Engineer: What surface does this nanobody cover on its target, the IscR-regulated protein YhgI from Porphyromonadaceae?

Analyst: It covers a helical stretch, a neighbouring strand and the loop between them. Structures here are computed, and every verdict on binding comes from calculation rather than measurement.

Engineer: The target sequence is: MTRKLPTESEIKEVLDRDVRPSLMNHSGDVQLKSIRPDGTVVVEFLGSCRFCPAALDTLESLIGGAFANSFPQSNLRVVLGGGVSDSLLSEAKRLMGKTH

The starting nanobody, numbered sequentially rather than by an antibody scheme, is: QVQLVESGGGLVQPGGSLRLSCAASGIILSTSAVGWYRQAPGKQRELVARSTRYGRLTYADSVKGRFTISRDNDKSTVYLQMNSLKPEDTAVYYCNIISANEVRLEFLLSWGQGTQVTVSS

Predicted complex (target, then binder):
């Protein structure tokens, strides 16, 4: 009944156990980059899996399947990429400010 | 916002058939991966069937040849045709949809609330 966001440790464990072995069969890899406060999971694809449409479809289904198996009843957003969001970068710049 | 509504569950005798439906709103089904999972009492949730947006199918060994996943993108609906049903198929069946946004490079994993399938004489 309770919808809880998975922890960074739990996500890493699922990626290591259930996703990476299949990717390594195709000279690819995946790593957890971050989990945003709203629960968005940011992952980065490495090696030959990057930017190939067929590999992307496989990664989407493989990661989604692994998360479905391990995190039932958790609705999740997963972002592919390596960049920090523009809003986070803008906020960090604002907090750093212009020193006198 | 994504809403997934399953239907078509019920009580059926062994050897019977059921067709489950999952009506999806708030997503574009044609660019989504879709799947059915099930969970029997006291057991872990398991994959039953999955289809990529390009039509590549995966079935659990226990249901191969008996179950067929399909979709109708125009009606935004996912189906599971279940034939030759057995008592061990008794479970709550959950629709799972992974919708992709290629512009934003993101995937949204969503679940329905489940529909009960009971196979008993």
């Amino acid at each position: 009944m309770t919808r809880k966001l998975p922890t960074e440790s739990e996500i890493k464990e699922v990626l290591d156990r259930d996703v990476r072995p299949s990717l390594m069969n195709h000279s690819g890899d995946v790593q957890l980059k971050s989990i945003r406060p709203d629960g968005t999971v940011v992952v980065e694809f490495l090696g030959s899996c990057r930017f190939c449409p067929a590999a992307l479809d496989t990664l989407e289904s493989l990661i989604g399947g692994a998360f479905a198996n391990s995190f039932p009843q958790s609705n999740l957003r997963v972002v592919l990429g390596g960049g920090v969001s523009d809003s986070l970068l803008s906020e960090a710049k604002r907090l750093m400010g212009k020193t006198h | 916002q994504v809403q997934l509504v399953e239907s078509g569950g019920g009580l059926v005798q062994p050897g019977g058939s059921l067709r489950l439906s999952c009506a999806a709103s708030g997503i574009i089904l044609s660019t989504s991966a879709v799947g059915w999972y099930r969970q029997a009492p006291g057991k872990q949730r398991e994959l039953v069937a999955r289809s990529t947006r390009y039509g590549r199918l995966t079935y659990a060994d226990s249901v191969k040849g008996r179950f067929t996943i399909s979709r109708d993108n125009d009606k935004s609906t996912v189906y599971l045709q279940m034939n030759s049903l057995k008592p061990e198929d008794t479970a709550v069946y959950y629709c799972n949809i992974i919708s992709a946004n290629e512009v934003r490079l993101e995937f949204l994993l969503s679940w329905g609330q489940g529909t009960q399938v009971t196979v008993s004489s």

That is our first baseline. Compare L109I with it: which binds more tightly?

Analyst: Neither; the predictions look equivalent. This CDR3 residue keeps its backbone hydrogen bond to target L76 and its contact with G64, and now touches F67 too. Elsewhere, binder R56 loses its salt bridge to target D57, so gains and losses may cancel. The baseline stays.

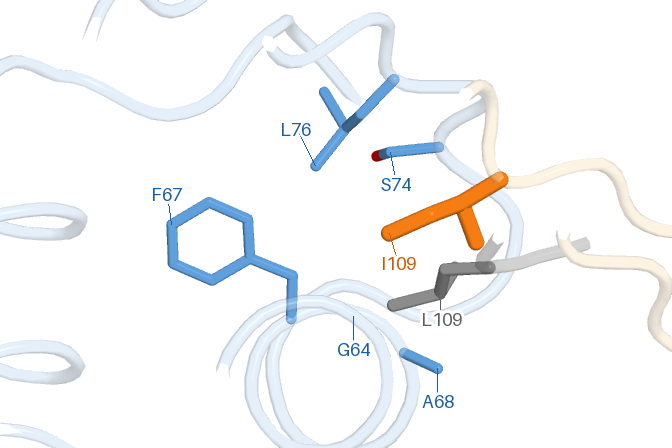
L109I beside target G64, F67 and L76, with the old side chain gray, the new one orange and target residues blue. The close-ups each come from a single predicted structure, whose polar contacts are dashed; some don't hold up in repeat predictions, and the text doesn't count them.

Engineer: True or false: with L105W+L109I+S110R, the nanobody no longer binds as well as the baseline.

Analyst: False; it is predicted to bind better, and all three CDR3 substitutions enter the baseline. Binder S110 only grazed target N75, whereas arginine lies against it and hydrogen-bonds to the L76 backbone. Binder I109 adds packing on target F67 and L76, while W105 keeps the backbone bond to target L80. Since L109I alone was neutral, the gain probably involves one or both of the others.

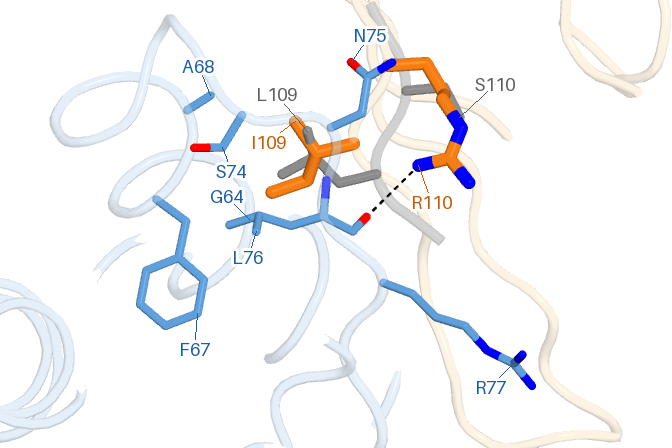
L109I and S110R with target F67, N75 and L76.

Engineer: True or false: I98P+F107Y binds less tightly than the baseline.

Analyst: True, far less tightly by prediction, with no reliable placement on the target. In the baseline, CDR3 residues I98 and F107 both rest on target G64, in the helix. Proline could distort the loop, and tyrosine adds a polar group to a largely greasy contact, but this design cannot separate those effects.

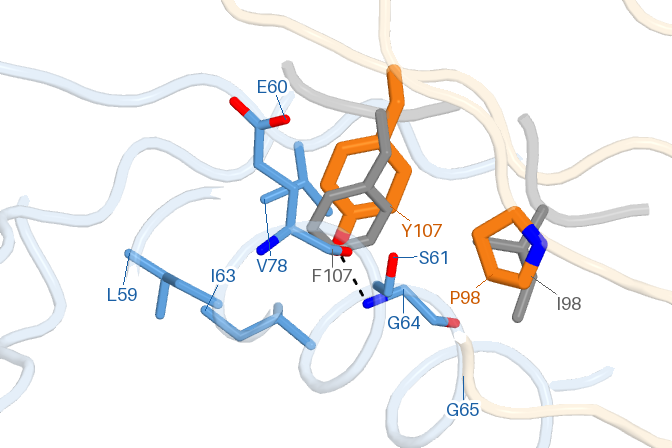
I98P and F107Y near target E60, I63, G64 and V78.

Engineer: How is binding affected by F107W?

Analyst: Negatively, in the model. Phenylalanine bridges target helix residues E60, I63 and G64 and strand residue V78. Tryptophan keeps the backbone bond to V78 but trades I63 and G64 for L80, suggesting that the larger ring fits poorly between helix and strand.

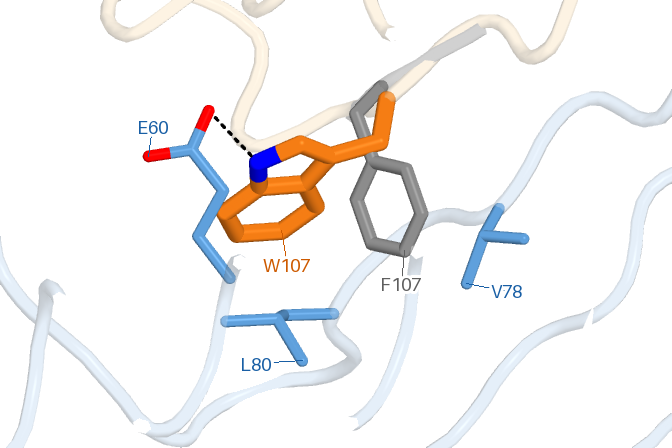
F107W with target E60, V78 and L80, the old binder laid onto the new pose.

Engineer: Which binds more tightly, Y54I+E102Y or the baseline?

Analyst: They come out about equal in prediction, so the baseline stands. In CDR2, isoleucine gives up the hydrogen bond and packing that Y54 had with target D57. In CDR3, Y102 keeps contact with target L56 and adds L95, which may compensate.

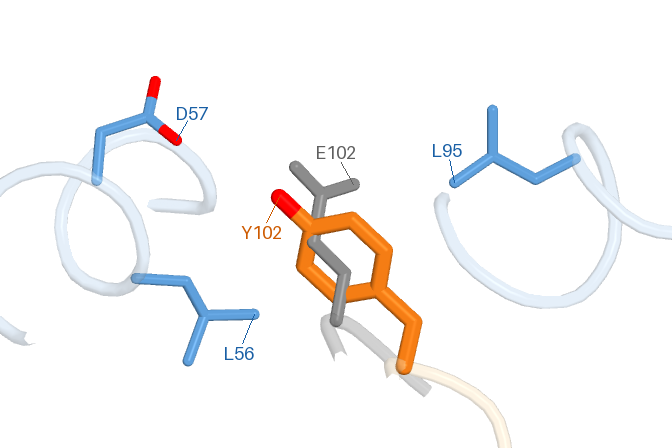
E102Y near target L56 and L95, the old binder laid onto the new pose.

Engineer: True or false: with I98V+I109T, binding falls short of the baseline.

Analyst: True; predicted binding falls sharply, and no dependable pose emerges. Binder I98 and I109 both cover target G64, and I109 also meets F67 and L76. Shortening one and making the other polar plausibly weakens that hydrophobic cover, though neither can be singled out.

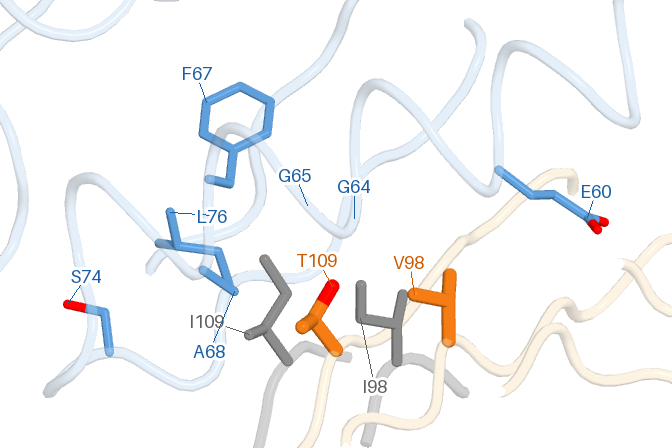
I98V and I109T around target G64, F67 and L76.

Engineer: True or false: F107Y alone binds less tightly than the baseline.

Analyst: True, and the predicted loss is large. The backbone bond to target V78 survives, but the ring now lies against L59 and E60, losing its packing on I63, G64 and V78. Only a hydroxyl has been added, so this spot seems to lack room or a partner for it. This substitution could by itself account for the I98P+F107Y result.

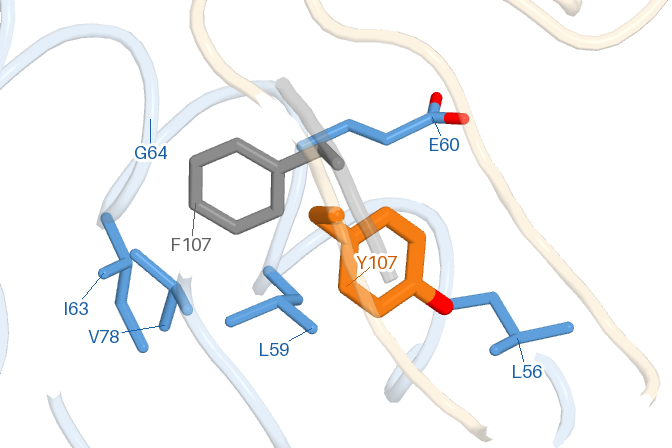
F107Y among target L59, E60, I63, G64 and V78.

Engineer: What does T31S+I98V+E106D do to binding?

Analyst: It weakens it greatly, the predictions say. Yet binder D106 retains the salt bridge to target R77, V98 still meets target G64, and S31 in CDR1 merely brushes target E60. Binder F107 does lose contact with G64, but the contacts hardly explain so large a drop.

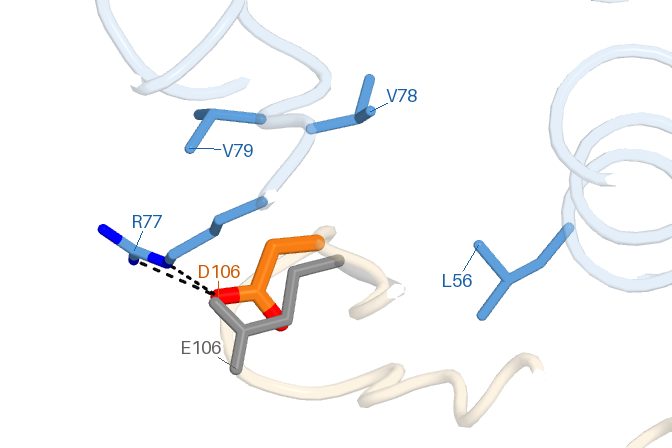
E106D beside target R77 and V79.

Engineer: Compare N96Q+W105F with the baseline: which holds the target more tightly?

Analyst: The baseline, by a wide predicted margin; the variant finds no convincing pose. Binder N96, at the base of CDR3, had only a glancing contact with target A68, and W105 was backbone-bonded to target L80. Phenylalanine could make that same bond, so the cause is unclear.

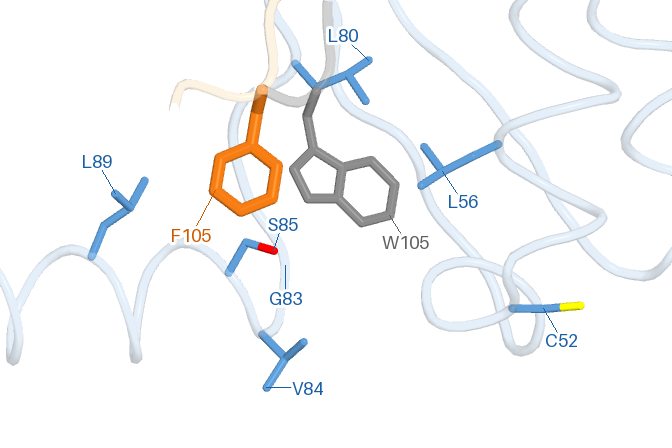
W105F near target C52, L56 and L80.

Engineer: True or false: with N96Y+R110N, the nanobody no longer matches the baseline.

Analyst: True; it is expected to bind much less well. Asparagine at 110 only skims target N75 and loses arginine's hydrogen bond to the L76 backbone. Binder Y96 finds no lasting contact, and framework W111 loses its bond to the target S74 backbone. This end of CDR3 appears loosened, through either substitution or both.

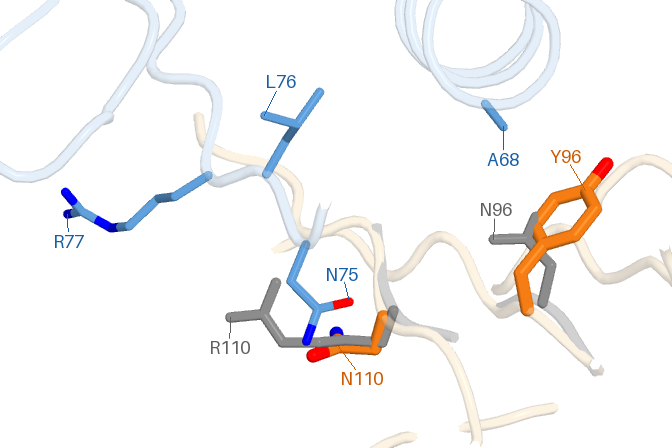
N96Y and R110N with target A68, N75 and L76.

Engineer: True or false: E106Q+L108Y+R110S binds less tightly than the baseline.

Analyst: True, much less tightly in the model. Uncharged glutamine at 106 drops the salt bridge to target R77, and serine at 110 drops the hydrogen bond to the target L76 backbone. Binder Y108 adds a hydrogen bond to R77, apparently too little to compensate.

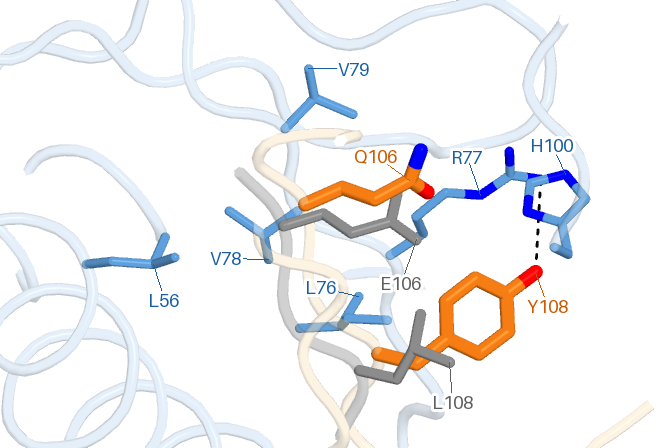
E106Q and L108Y along target R77, V78 and V79.

Engineer: How does binding respond to E106H+F107L?

Analyst: It is predicted to weaken. Histidine replaces the salt bridge to target R77 with a hydrogen bond. Leucine keeps target E60 and V78 but exchanges I63 and G64 for L59. Either the missing charge or the altered packing could be responsible.

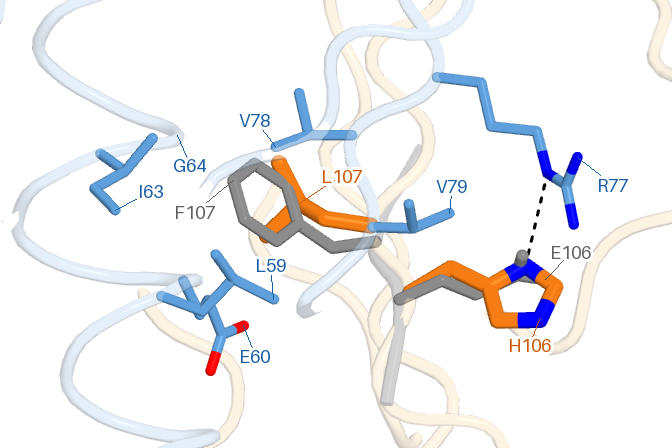
E106H and F107L with target L59, E60, R77 and V78.

Engineer: Which binds more tightly, T31L+I109F or the baseline?

Analyst: The baseline is strongly favored in prediction, and the variant has no trustworthy pose. Binder T31 had no consistent target contact, while I109 nestled among target G64, F67 and L76. A phenyl ring may be too bulky there, though T31L could also contribute.

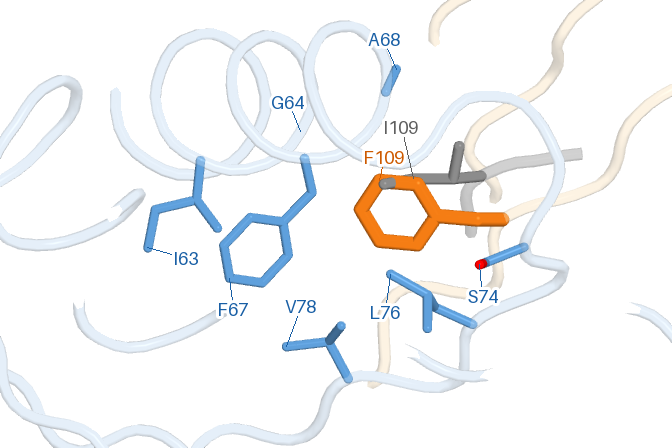
I109F among target G64, F67 and L76.

Engineer: True or false: with F107I, the nanobody no longer binds as well as the baseline.

Analyst: False; modelled binding improves, and F107I joins the baseline. Isoleucine keeps the backbone bond to target V78 and packs against L59, I63 and V78, giving up E60 and G64. A compact hydrophobic group seems to suit this groove better than the rings tried. Isoleucine's branching near the backbone also favors strand geometry, which might distinguish it from leucine, although leucine came paired with E106H.

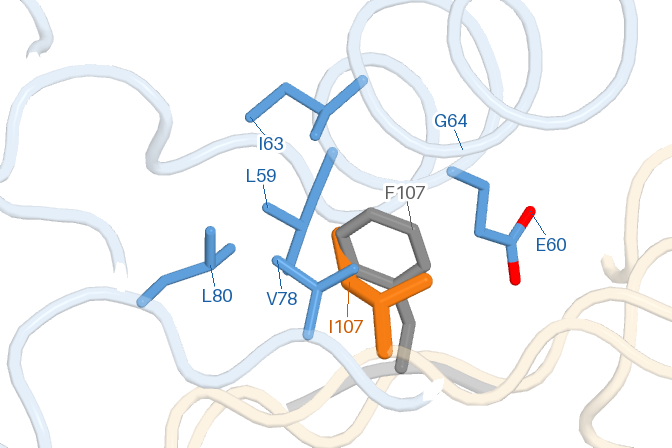
F107I among target L59, I63 and V78.

Engineer: True or false: L108N+I109F+R110I binds less tightly than this baseline.

Analyst: True; the computed loss is large, and the placement becomes uncertain. Binder L108 lay along target R77, I109 against F67, and R110 bonded to the L76 backbone. Isoleucine's side chain cannot make that bond, and I109F again appears in a much weaker design, but the blame cannot be divided.

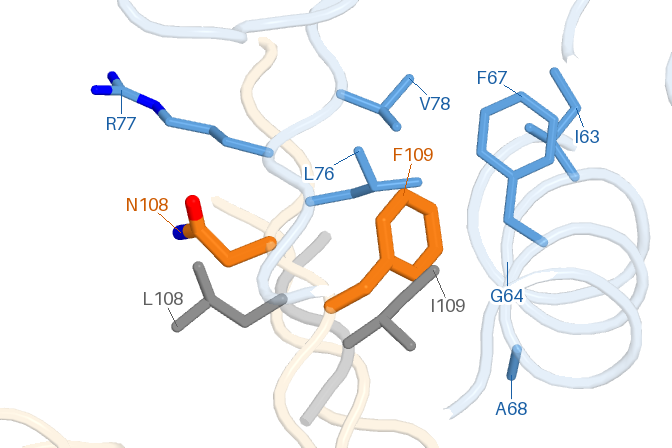
L108N and I109F near target F67, L76 and R77.

Engineer: How is binding affected by A33G+Y54K?

Analyst: Positively, by prediction, and both carry into the baseline. In CDR2, lysine forms a salt bridge with target D57, where tyrosine packed against L56 and D57. In CDR1, glycine largely withdraws from target E60. Binder R53 switches its salt bridge from E60 to D57, while binder T52 and Y37 gain contacts with target S61 and A68, respectively. Positive charge plausibly suits this acidic patch, but glycine may also let the nanobody settle differently.

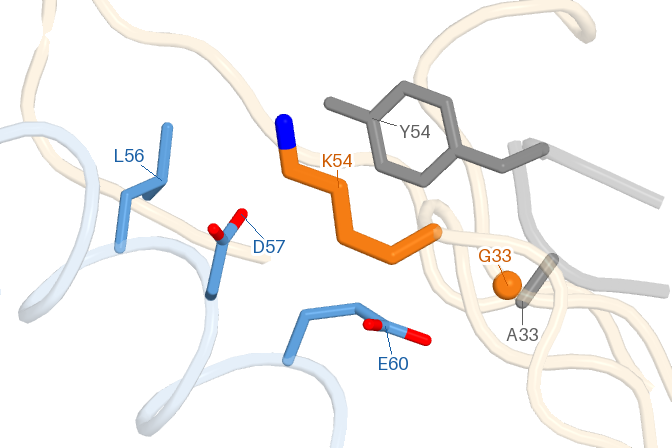
A33G and Y54K with target L56, D57 and E60.

Engineer: Compare I107R with that baseline: which binds more tightly?

Analyst: The baseline, far more tightly in the predictions; the variant lacks a credible pose. Isoleucine here rests on target L59, E60 and V78. Despite the acidic E60 nearby, a long charged side chain probably cannot be accommodated in this mostly hydrophobic groove.

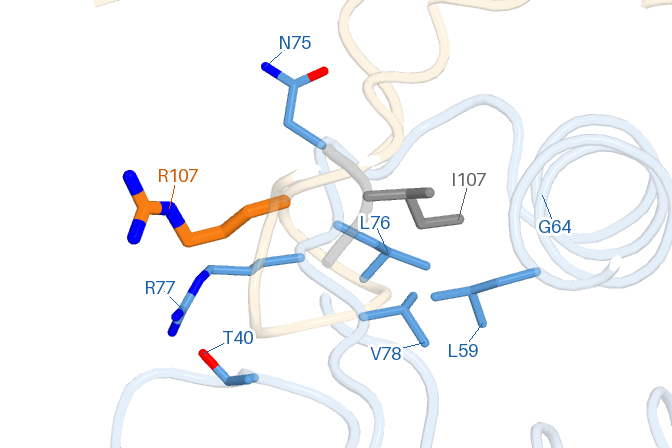
I107R near target L59, G64 and V78, the variant laid onto the earlier design's pose.

Engineer: True or false: with W105V, binding drops below the baseline's.

Analyst: True, it is expected to bind less well. In the current baseline, tryptophan spreads across target F51, C52, L56 and L80. Valine keeps the backbone bond and packing with L80 but reaches none of the others, suggesting that this patch rewards a broad side chain.

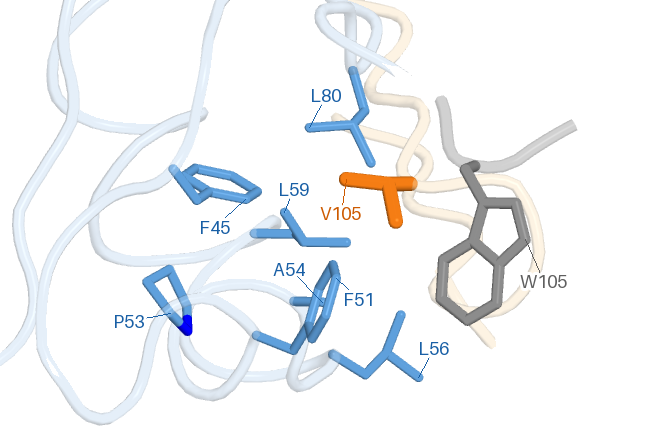
W105V near target F51, L56 and L80.

Engineer: True or false: E106R binds less tightly than the baseline.

Analyst: True, according to the model. Arginine still lies against target R77 and V79, but the salt bridge is gone and positive charge now faces positive charge, a likely penalty. Binder W105 also loses target F51 and C52.

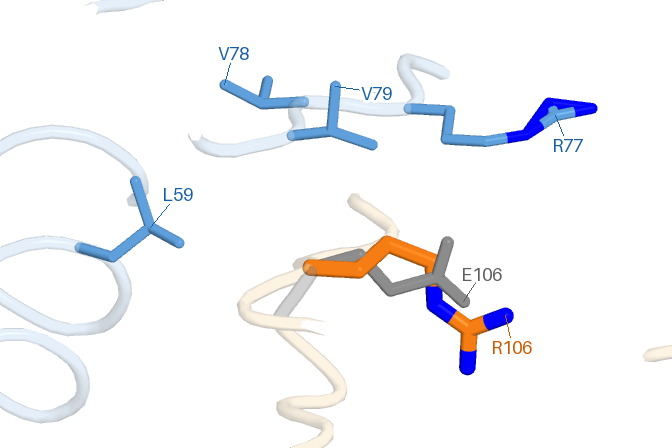
E106R beside target R77 and V79.

Engineer: Which design is best overall?

Analyst: The one carrying A33G+Y54K+L105W+F107I+L109I+S110R. It is predicted to bind far better than the start, with a confidently modelled interface.

Its sequence is: QVQLVESGGGLVQPGGSLRLSCAASGIILSTSGVGWYRQAPGKQRELVARSTRKGRLTYADSVKGRFTISRDNDKSTVYLQMNSLKPEDTAVYYCNIISANEVRWEILIRWGQGTQVTVSS

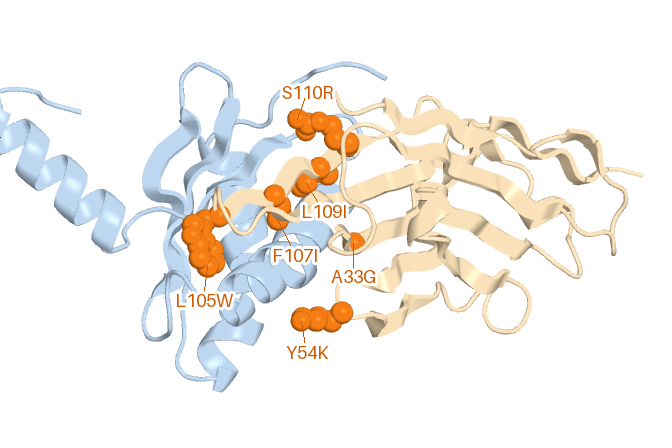
The whole final complex, with the target pale blue, the binder pale orange and side chains that differ from the start as orange spheres.

Engineer: So what does this target want from a binder?

Analyst: The predictions favor a CDR3 that runs alongside the target strand, with binder positions 105, 107 and 109 backbone-bonded to target L80, V78 and L76. Their side chains are best hydrophobic and sized to fit: broad tryptophan at 105, compact isoleucine at 107, and isoleucine or leucine at 109. Binder I98 covers the helix, while framework Y37, R45 and W111 hold its end and the following loop.

Around that core, the favored design has glutamate at 106 facing target R77, arginine at 110 reaching the target L76 backbone, and basic CDR2 residues facing target D57, together with glycine at 33.

The predictions argue against tyrosine, tryptophan or arginine at 107, valine at 105 and arginine at 106. Phenylalanine or threonine at 109, and replacements for binder N96, I98 or R110, also look risky, though that evidence comes only from combined substitutions.